# Tuning a minibinder against an acetylxylan esterase

The surface this binder covers is made mostly of loops, where tyrosine, histidine and tryptophan rings lie among small polar side chains. It belongs to an acetylxylan esterase / glucomannan deacetylase from Pseudomonadota.

Target sequence: MKPHALIGLLAGMLLSSSLYAADSTKPLPLHIGGRVLVESPANQPVSYTYSWPAVYFETAFKGQSLTLKFDDDQNIFRLIVDDKAPVVINKPGKVDYPVESLAPGKHRVRLEKLTETQSTSGRFLGFYTDPSAKPLALPKRKRQIEFIGDSFTVGYGNTSPSRECTDEELFKTTNSQMAFGPLTAKAFDADYQINASSGFGIVRNYNGTSPDKSLLSLYPYTLNNPDQLYHNKHWKPQVIVIGLGTNDFSTALNDNERWKTREALHADYVANYVKFVKQLHSNNARAQFILMNSDQSNGEIAEQVGKVVAQLKGGGLHQVEQIVFKGLDYSGCHWHPSANDDQLLANLLITHLQQKKGIW

The starting design, a helical minibinder of 78 residues: MRRLFGLFFGFAFDLEKSGGNTERGKEIFELLQKLFAKAFKNEELFEELKDVYKRFKETGDIEELYRELKELKERFFK

Folding the sequences together gives this model.
């Protein structure tokens, strides 16, 4: 009874093992950008789970083969090997992705997540190479900058040729690595985090949806859901840029919302934004805070952020400033900033930061 | 819902080009905020707003826009 089943299982296992014997690769150490849940179970390979925008992974080695192991059927990535043109990897699934035409020698590799997923997480299983390869030094960037925001910070539909986008077109044309945050960070050779979620605000999300959540309630977590608190003692950004308010003031208040007047919404926004910045400051006393906003909503957003900055300075926090931006074309999906707008915003921030002494 | 976000900002963008700093422009902006809050759960109103936007894009006529938006508010808020 069991001998026939066991023989069949052993034969199948031996054939499978024989067919996969050439897959004796080894994992490379890697550098992580953004918030990633690292899991290393005793009998399993390390896995890297993410959900926040613009996460990236880097490695370097001397060797002759490279395989990326994915478990992500949701996101679009770009892969940069050495100084070659980026290669797009579209929703790879659970796959071993070999890099073709890799010459023997020294290689530097960067994998960048481009898209936004708000309800799911993806997994990267690492970079793998031939057993004889030698790891090389990983990037050690002294500069760190964090961007906290909403759809503007995400890069929502920024590469779209049209303002009219289906959900699929929106997803495909969202390139968070071309948003103003990563563009700014790369100009300074900085590590970056993009802790942003489309449709969220300080106290009020777009049109009052999801009233039990805000960006502030999501922010503490490694994944953009309330499961694992983020803790990284090595993440000490010198600059924290916050762009929130577009969603808070997106529409007139609905009757069923907890604010009964616009003035009550303003007061709650200011109080909670001030509290949030104070909390960030208590965890990173040297950070410079830049609170960014558009001039949209007849200047309403700019006025309330101005009150936040004034209140913080009045309470003794002087490492805070406001930037009001104007002149965007809003030609991305649904009148969001375009890729051209993202470059304009990045140039604004780059110029501003270059003038700050001792910031890095 | 994303369609609503885009259409609202389209109105606001073109309104600013056509006279957004006037008393009438401010009145229109406030009407838009109210109408778009209501349109979130009202597909008929959303379709009406799309038609109003198409006409405003063609004409740039602030007074006609105001009149059309007031009519929509009267129809959908009572």
């Amino acid at each position: 009874m069991k001998p026939h089943a066991l023989i069949g299982l052993l034969a199948g296992m031996l054939l499978s093992s024989s067919l996969y014997a050439a897959d004796s690769t080894k994992p490379l150490p890697l550098h992580i950008g953004g918030r990633v849940l690292v899991e290393s179970p005793a009998n399993q390979p390390v896995s890297y789970t993410y959900s926040w925008p613009a996460v990236y992974f880097e490695t370097a080695f001397k060797g002759q083969s490279l395989t990326l192991k994915f478990d992500d059927d949701q996101n679009i990535f770009r892969l940069i090997v050495d100084d070659k043109a980026p290669v797009v990897i579209n929703k790879p699934g659970k796959v071993d992705y070999p890099v073709e035409s890799l010459a023997p020698g020294k290689h530097r590799v960067r994998l960048e997540k481009l898209t936004e997923t708000q309800s799911t997480s993806g997994r990267f299983l690492g970079f793998y190479t031939d057993p004889s390869a030698k790891p090389l030094a990983l990037p050690k960037r002294k500069r760190q900058i964090e961007f906290i925001g909403d759809s503007f910070t995400v890069g929502y539909g920024n590469t779209s040729p049209s303002r009219e986008c289906t959900d699929e077109e929106l997803f495909k044309t969202t390139n968070s690595q071309m948003a103003f945050g990563p563009l700014t960070a790369k100009a300074f050779d900085a590590d970056y985090q993009i802790n942003a979620s489309s449709g969220f605000g300080i106290v009020r999300n777009y049109n009052g949806t999801s009233p039990d959540k805000s960006l502030l309630s999501l922010y503490p977590y490694t994944l953009n859901n309330p499961d694992q608190l983020y803790h990284n003692k090595h993440w000490k950004p010198q600059v924290i840029v916050i762009g929130l308010g577009t969603n808070d003031f997106s529409t007139a208040l609905n009757d069923n919302e907890r604010w009964k007047t616009r003035e009550a919404l303003h007061a709650d926004y200011v109080a909670n934004y001030v509290k949030f910045v104070k909390q960030l400051h208590s965890n990173n006393a040297r950070a410079q805070f830049i609170l960014m906003n558009s001039d949209q909503s007849n200047g309403e957003i700019a006025e309330q952020v101005g009150k936040v900055v004034a209140q913080l300075k009045g309470g003794g926090l002087h490492q805070v400033e406001q930037i009001v931006f104007k002149g965007l074309d809003y030609s991305g999906c649904h009148w969001h900033p375009s890729a051209n707008d993202d470059q304009l915003l990045a140039n604004l921030l780059i110029t501003h930061l270059q003038q700050k002494k001792g910031i890095w | 819902m994303r369609r609503l976000f885009g259409l609202f900002f389209g109105f606001a963008f073109d309104l600013e080009k056509s006279g957004g700093n006037t008393e009438r422009g401010k009145e229109i902006f406030e009407l838009l905020q109210k109408l778009f809050a209501k349109a979130f759960k009202n597909e008929e109103l959303f379709e009406e707003l799309k038609d109003v936007y198409k006409r405003f894009k063609e004409t740039g006529d602030i007074e006609e826009l105001y009149r059309e938006l007031k009519e929509l508010k009267e129809r959908f808020f009572k």

On the binder's first helix, R2 forms a salt bridge with target D167, while F5, F9 and F13 meet a patch that includes target Y206, Y330, W335 and H336. The second helix contributes F29, Q33, A37 and F40, and the third adds Y53.

Each candidate is made from the best design so far, called the parent, and compared with it. All structures and outcomes here are computed predictions, and none has been checked in the laboratory.

## R2N and G6A

The first candidate combines R2N and G6A in helix 1, and it underperforms the starting design in silico. In the parent, R2 pairs with target D167 and rests against L170, while G6 grazes target H334 and W335. The candidate cannot be placed reliably on the target. Losing the positive charge or crowding the rings with a methyl group could each be responsible.

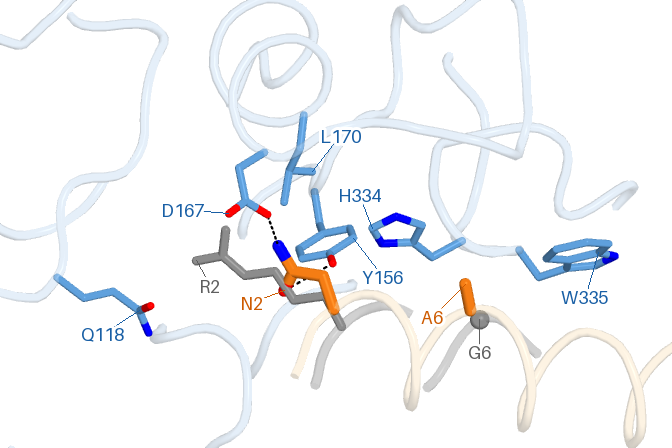
R2N and G6A, with old side chains in gray, new ones in orange and target residues, including D167, L170, H334 and W335, in blue. The close-ups each come from a single predicted structure, whose polar contacts are dashed; only those that persist from model to model count as bonds in the text.

## F8Y

With F8Y, also in helix 1, predicted binding is reduced. The parent's phenylalanine only brushes target S250, and tyrosine adds just a hydroxyl, yet the candidate has no dependable bound structure. So faint a contact does not explain the loss.

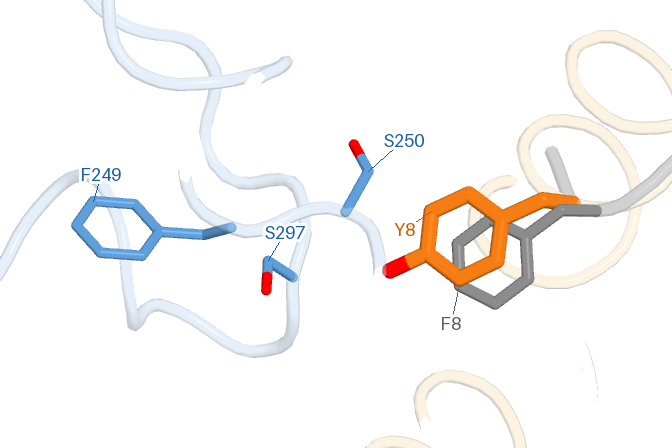
F8Y beside target F249, S250 and S297.

## D14T and F40Q

Predicted affinity falls sharply when D14T in helix 1 is paired with F40Q in helix 2. D14 has no lasting contact with the target, whereas F40 lies against target N207 and T209. Trading that ring for a flexible polar amide is the likelier cause, although the substitutions are not separated and the candidate's placement is uncertain.

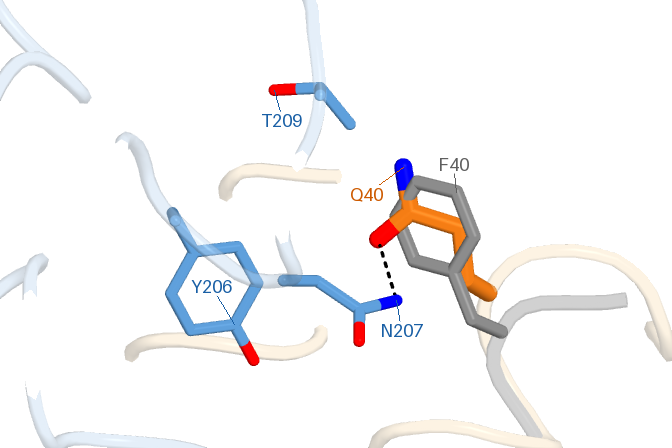
F40Q with target Y206, N207 and T209.

## R2A and G10A

Two alanines in helix 1, R2A and G10A, are predicted to be damaging. The first removes the salt bridge to target D167, and the second adds a methyl where glycine skims target W335. No trustworthy complex emerges. Both candidates lacking R2 fare worse, but each also replaces a glycine, so the arginine's own value stays unclear.

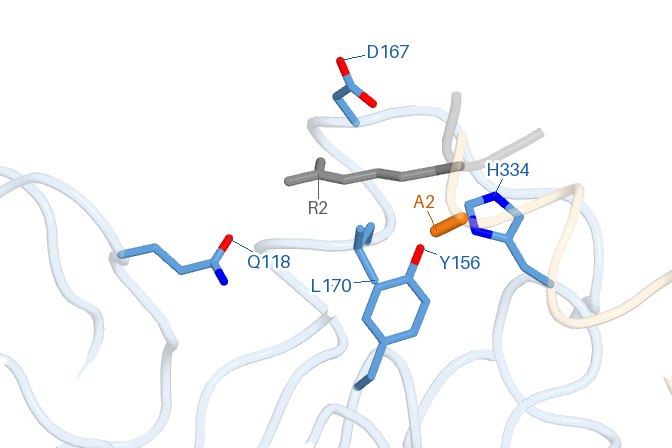
R2A near target Y156, D167 and L170.

## F9V and N21K

F9V in helix 1 comes with N21K in the following loop, and predicted binding is greatly improved. F9 touches target T246, Q296 and W335, while the smaller valine keeps only W335. Neither the old nor the new residue at position 21 holds a steady contact in this comparison.

Elsewhere, binder R3 now leans on target H334, F5 reaches target S250, and A37 makes a backbone hydrogen bond to target N207. Removing a bulky ring may let the helices settle closer, though neither substitution can take sole credit. This candidate replaces the starting design as the parent.

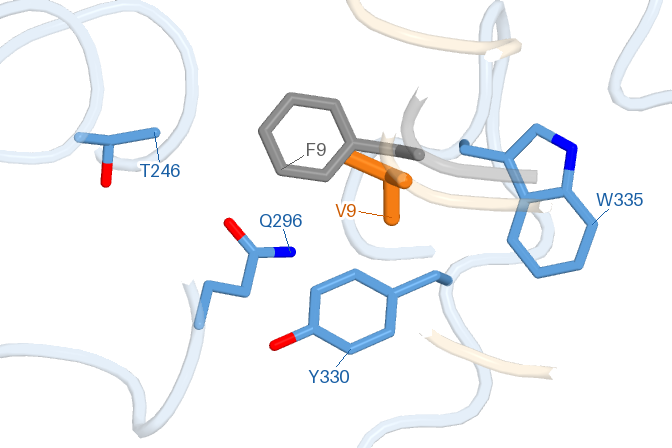
F9V among target T246, Q296, Y330 and W335.

## L4E and A37D

With L4E in helix 1 and A37D in helix 2, predicted affinity falls steeply. The parent's L4 lightly touches target Y206, and A37 sits close enough to target N207 for a backbone hydrogen bond. The candidate finds no reliable position. Carboxylates are costly to strip of water, so burying one, particularly at position 37, is a plausible problem.

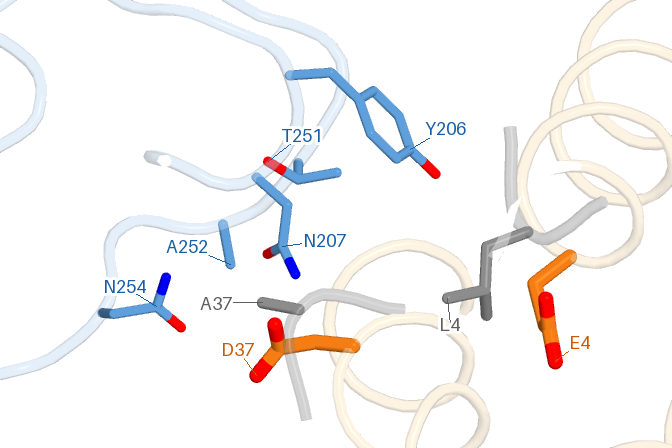
A37D and L4E with target Y206, N207, T251 and A252.

## G10W and Y53K

The candidate carrying G10W in helix 1 and Y53K in helix 3 underperforms by a wide margin in silico. Both original residues lie at the fringe of target W335. Tryptophan may not fit in a glycine's space, and lysine puts a charge where there was a ring, but without a credible bound structure both ideas remain guesses.

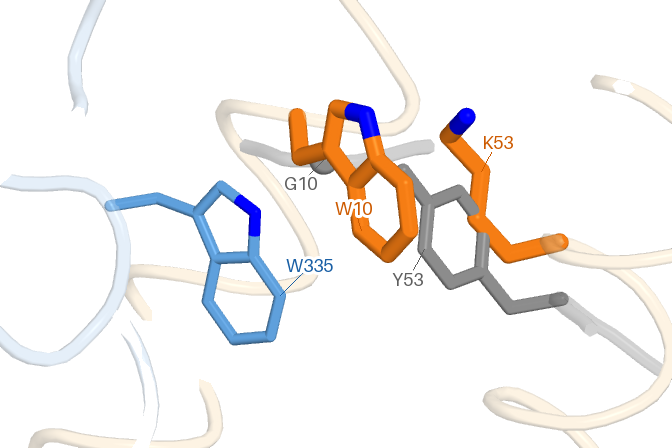
G10W and Y53K around target W335.

## L4I and G6F

Together, the helix 1 substitutions L4I and G6F are predicted to be highly damaging. L4 makes glancing contact with target Y206, as G6 does with target H334 and W335, and the new contacts cannot be assigned. Since isoleucine matches leucine in size, crowding by the added phenyl ring seems the stronger suspect.

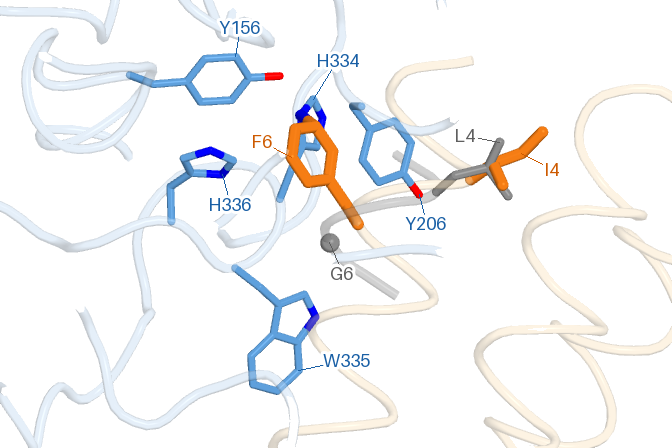
G6F and L4I near target Y206, H334, W335 and H336.

## F13T and F40M

Replacing a phenylalanine on each of the first two helices, through F13T and F40M, greatly reduces predicted binding. In the parent, F13 nestles against target Y330 and W335, and F40 covers target Y206, N207 and T209. The candidate has no settled binding mode. Short threonine and flexible methionine probably cannot supply the same broad, flat surfaces, though their shares of the loss are unknown.

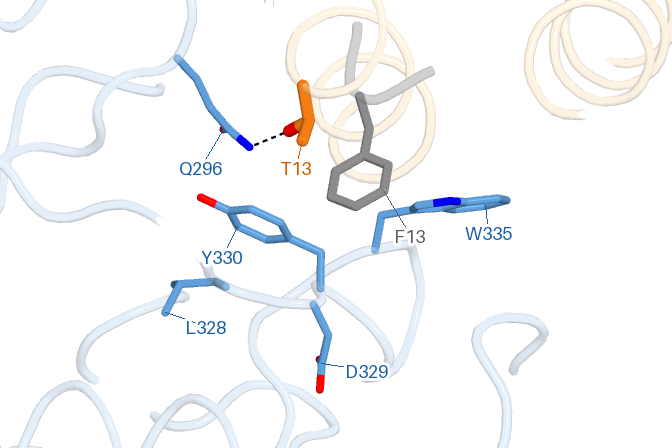
F13T facing target L328, Y330 and W335.

## L4H

Predicted affinity rises with L4H alone. At this helix 1 position, leucine and histidine both merely graze target Y206, so the contacts do not account for the gain. A more polar side chain may suit the rim of the interface. The candidate becomes the parent, carrying L4H, F9V and N21K.

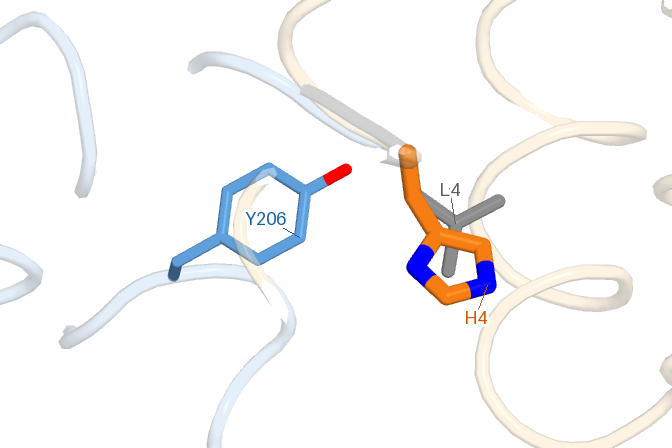
L4H next to target Y206.

## F5M

One residue further along, F5M is predicted to be severely damaging. F5 sits in a pocket formed by target F152, Y206, T246, S250 and H336, with a backbone hydrogen bond to Y206. Methionine keeps Y206, T246 and H336 and adds N247, but gives up F152, S250 and the hydrogen bond.

The change spreads along the helix. Binder H4, L7 and F8 gain contact with target Y206, W335 and S250 respectively, while V9 and F13 both lose W335. This suggests that the rigid ring both fills the pocket and sets the helix's orientation.

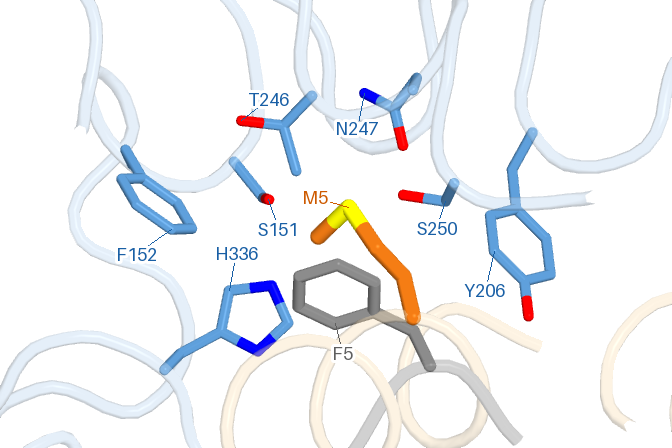
F5M amid target F152, Y206, T246, N247, S250 and H336.

## V9N and I28V

Combining V9N in helix 1 with I28V in helix 2 reduces predicted binding. Asparagine stays against target W335 and adds a hydrogen bond to its backbone, but binder F5 loses target S250. Position 28 has no persistent target contact either way. The new bond may not repay the cost of burying an amide, or the shorter V28 may loosen the binder's own packing.

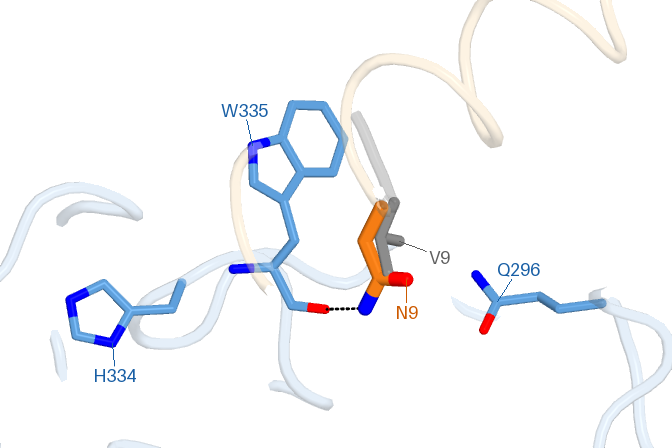
V9N with target Q296, H334 and W335.

## F13Y and Y53F

F13Y adds a hydroxyl in helix 1 while Y53F removes one in helix 3, and predicted affinity falls far below the parent's. Y13 keeps target Y330 and forms a hydrogen bond to the backbone of target L328, but leaves W335, which binder F53 and L7 now press against. Binder M1 and H4 pick up target T209 and Y206 respectively, and F5 loses target S250. The binder appears to shift into a less favorable seat despite the new contacts.

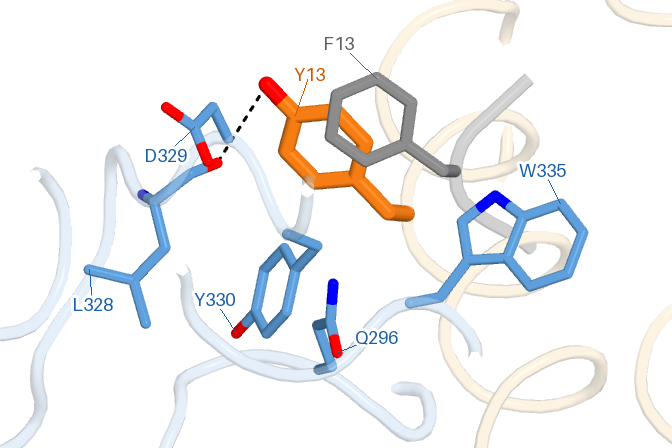
F13Y alongside target Q296, L328, Y330 and W335.

## F13Y

On its own, F13Y leaves predicted binding essentially unchanged. Tyrosine lies against target Y330 and W335 just as phenylalanine does, so there seems to be room for the hydroxyl. The previous loss therefore points to Y53F, either alone or in combination with F13Y. The parent keeps F13.

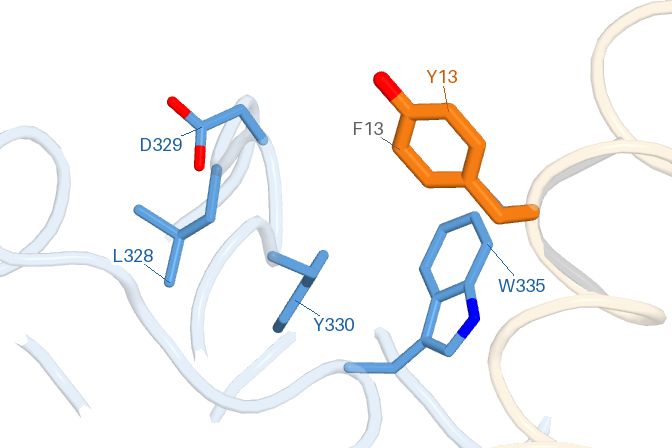
F13Y with target L328, D329, Y330 and W335.

## L7K

The helix 1 substitution L7K underperforms in silico. Leucine's marginal contact with target W335 gives way to a salt bridge between lysine and target E164, and binder A37 gains contact with target T251. These gains do not explain the result, although exposed salt bridges often add little because water competes for both charges. L7 is retained.

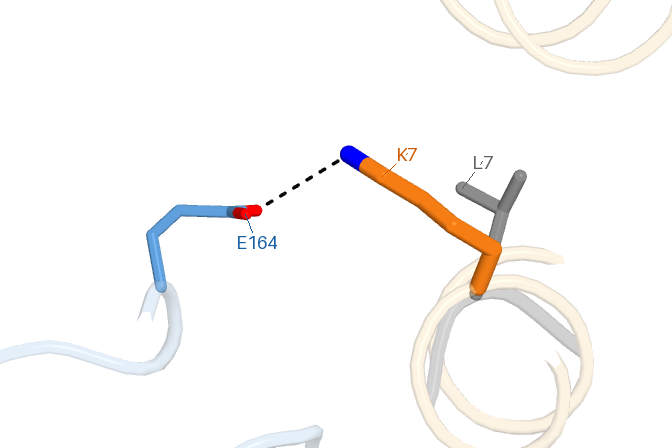
L7K and target E164.

## The design with L4H, F9V and N21K

The best design overall is the L4H candidate, which inherits F9V and N21K: MRRHFGLFVGFAFDLEKSGGKTERGKEIFELLQKLFAKAFKNEELFEELKDVYKRFKETGDIEELYRELKELKERFFK

It far outperforms the starting design in silico, and its interface is predicted with confidence. In this final model, binder R2 rests on target Y156 and forms a hydrogen bond to the backbone of S198, in place of its original salt bridge. Binder K21, which showed no steady contact when introduced, makes a hydrogen bond to target N298.

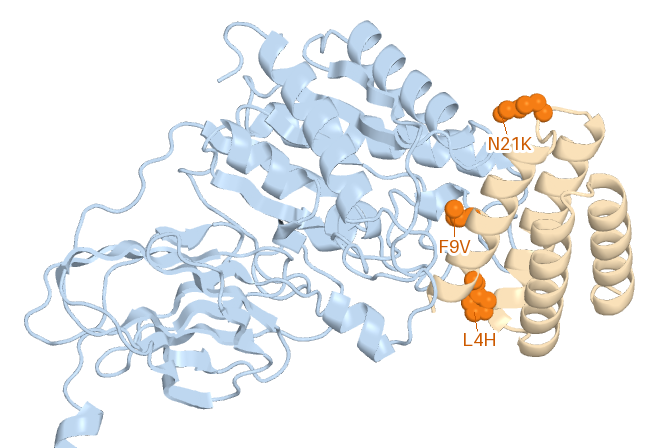
The final complex, with the target in pale blue, the binder in pale orange and the side chains from L4H, F9V and N21K as orange spheres.

## What this target wants from a binder

The predictions favor aromatic anchors with compact residues between them. The clearest case is phenylalanine at binder position 5, in the pocket around target Y206 and H336. Position 13 accepts phenylalanine or tyrosine against target Y330 and W335. Paired substitutions suggest, less directly, a small hydrophobic residue at 9, phenylalanine at 40, arginine at 2 and tyrosine at 53. At the rim, histidine is preferred to leucine at 4. Binder F29, against target S297 and N298, and Q33, against target F249, T251 and A252, also carry the interface, but no alternatives are tested there.

The predictions argue against enlarging the glycines at 6 and 10 or placing acids at 4 and 37, though that evidence also comes from pairs. They disfavor tyrosine at 8 and lysine at 7 as well. Several candidates gain a hydrogen bond or salt bridge and still lose predicted affinity, so the models favor preserving the fit of helix 1 against the target's rings over adding isolated polar contacts.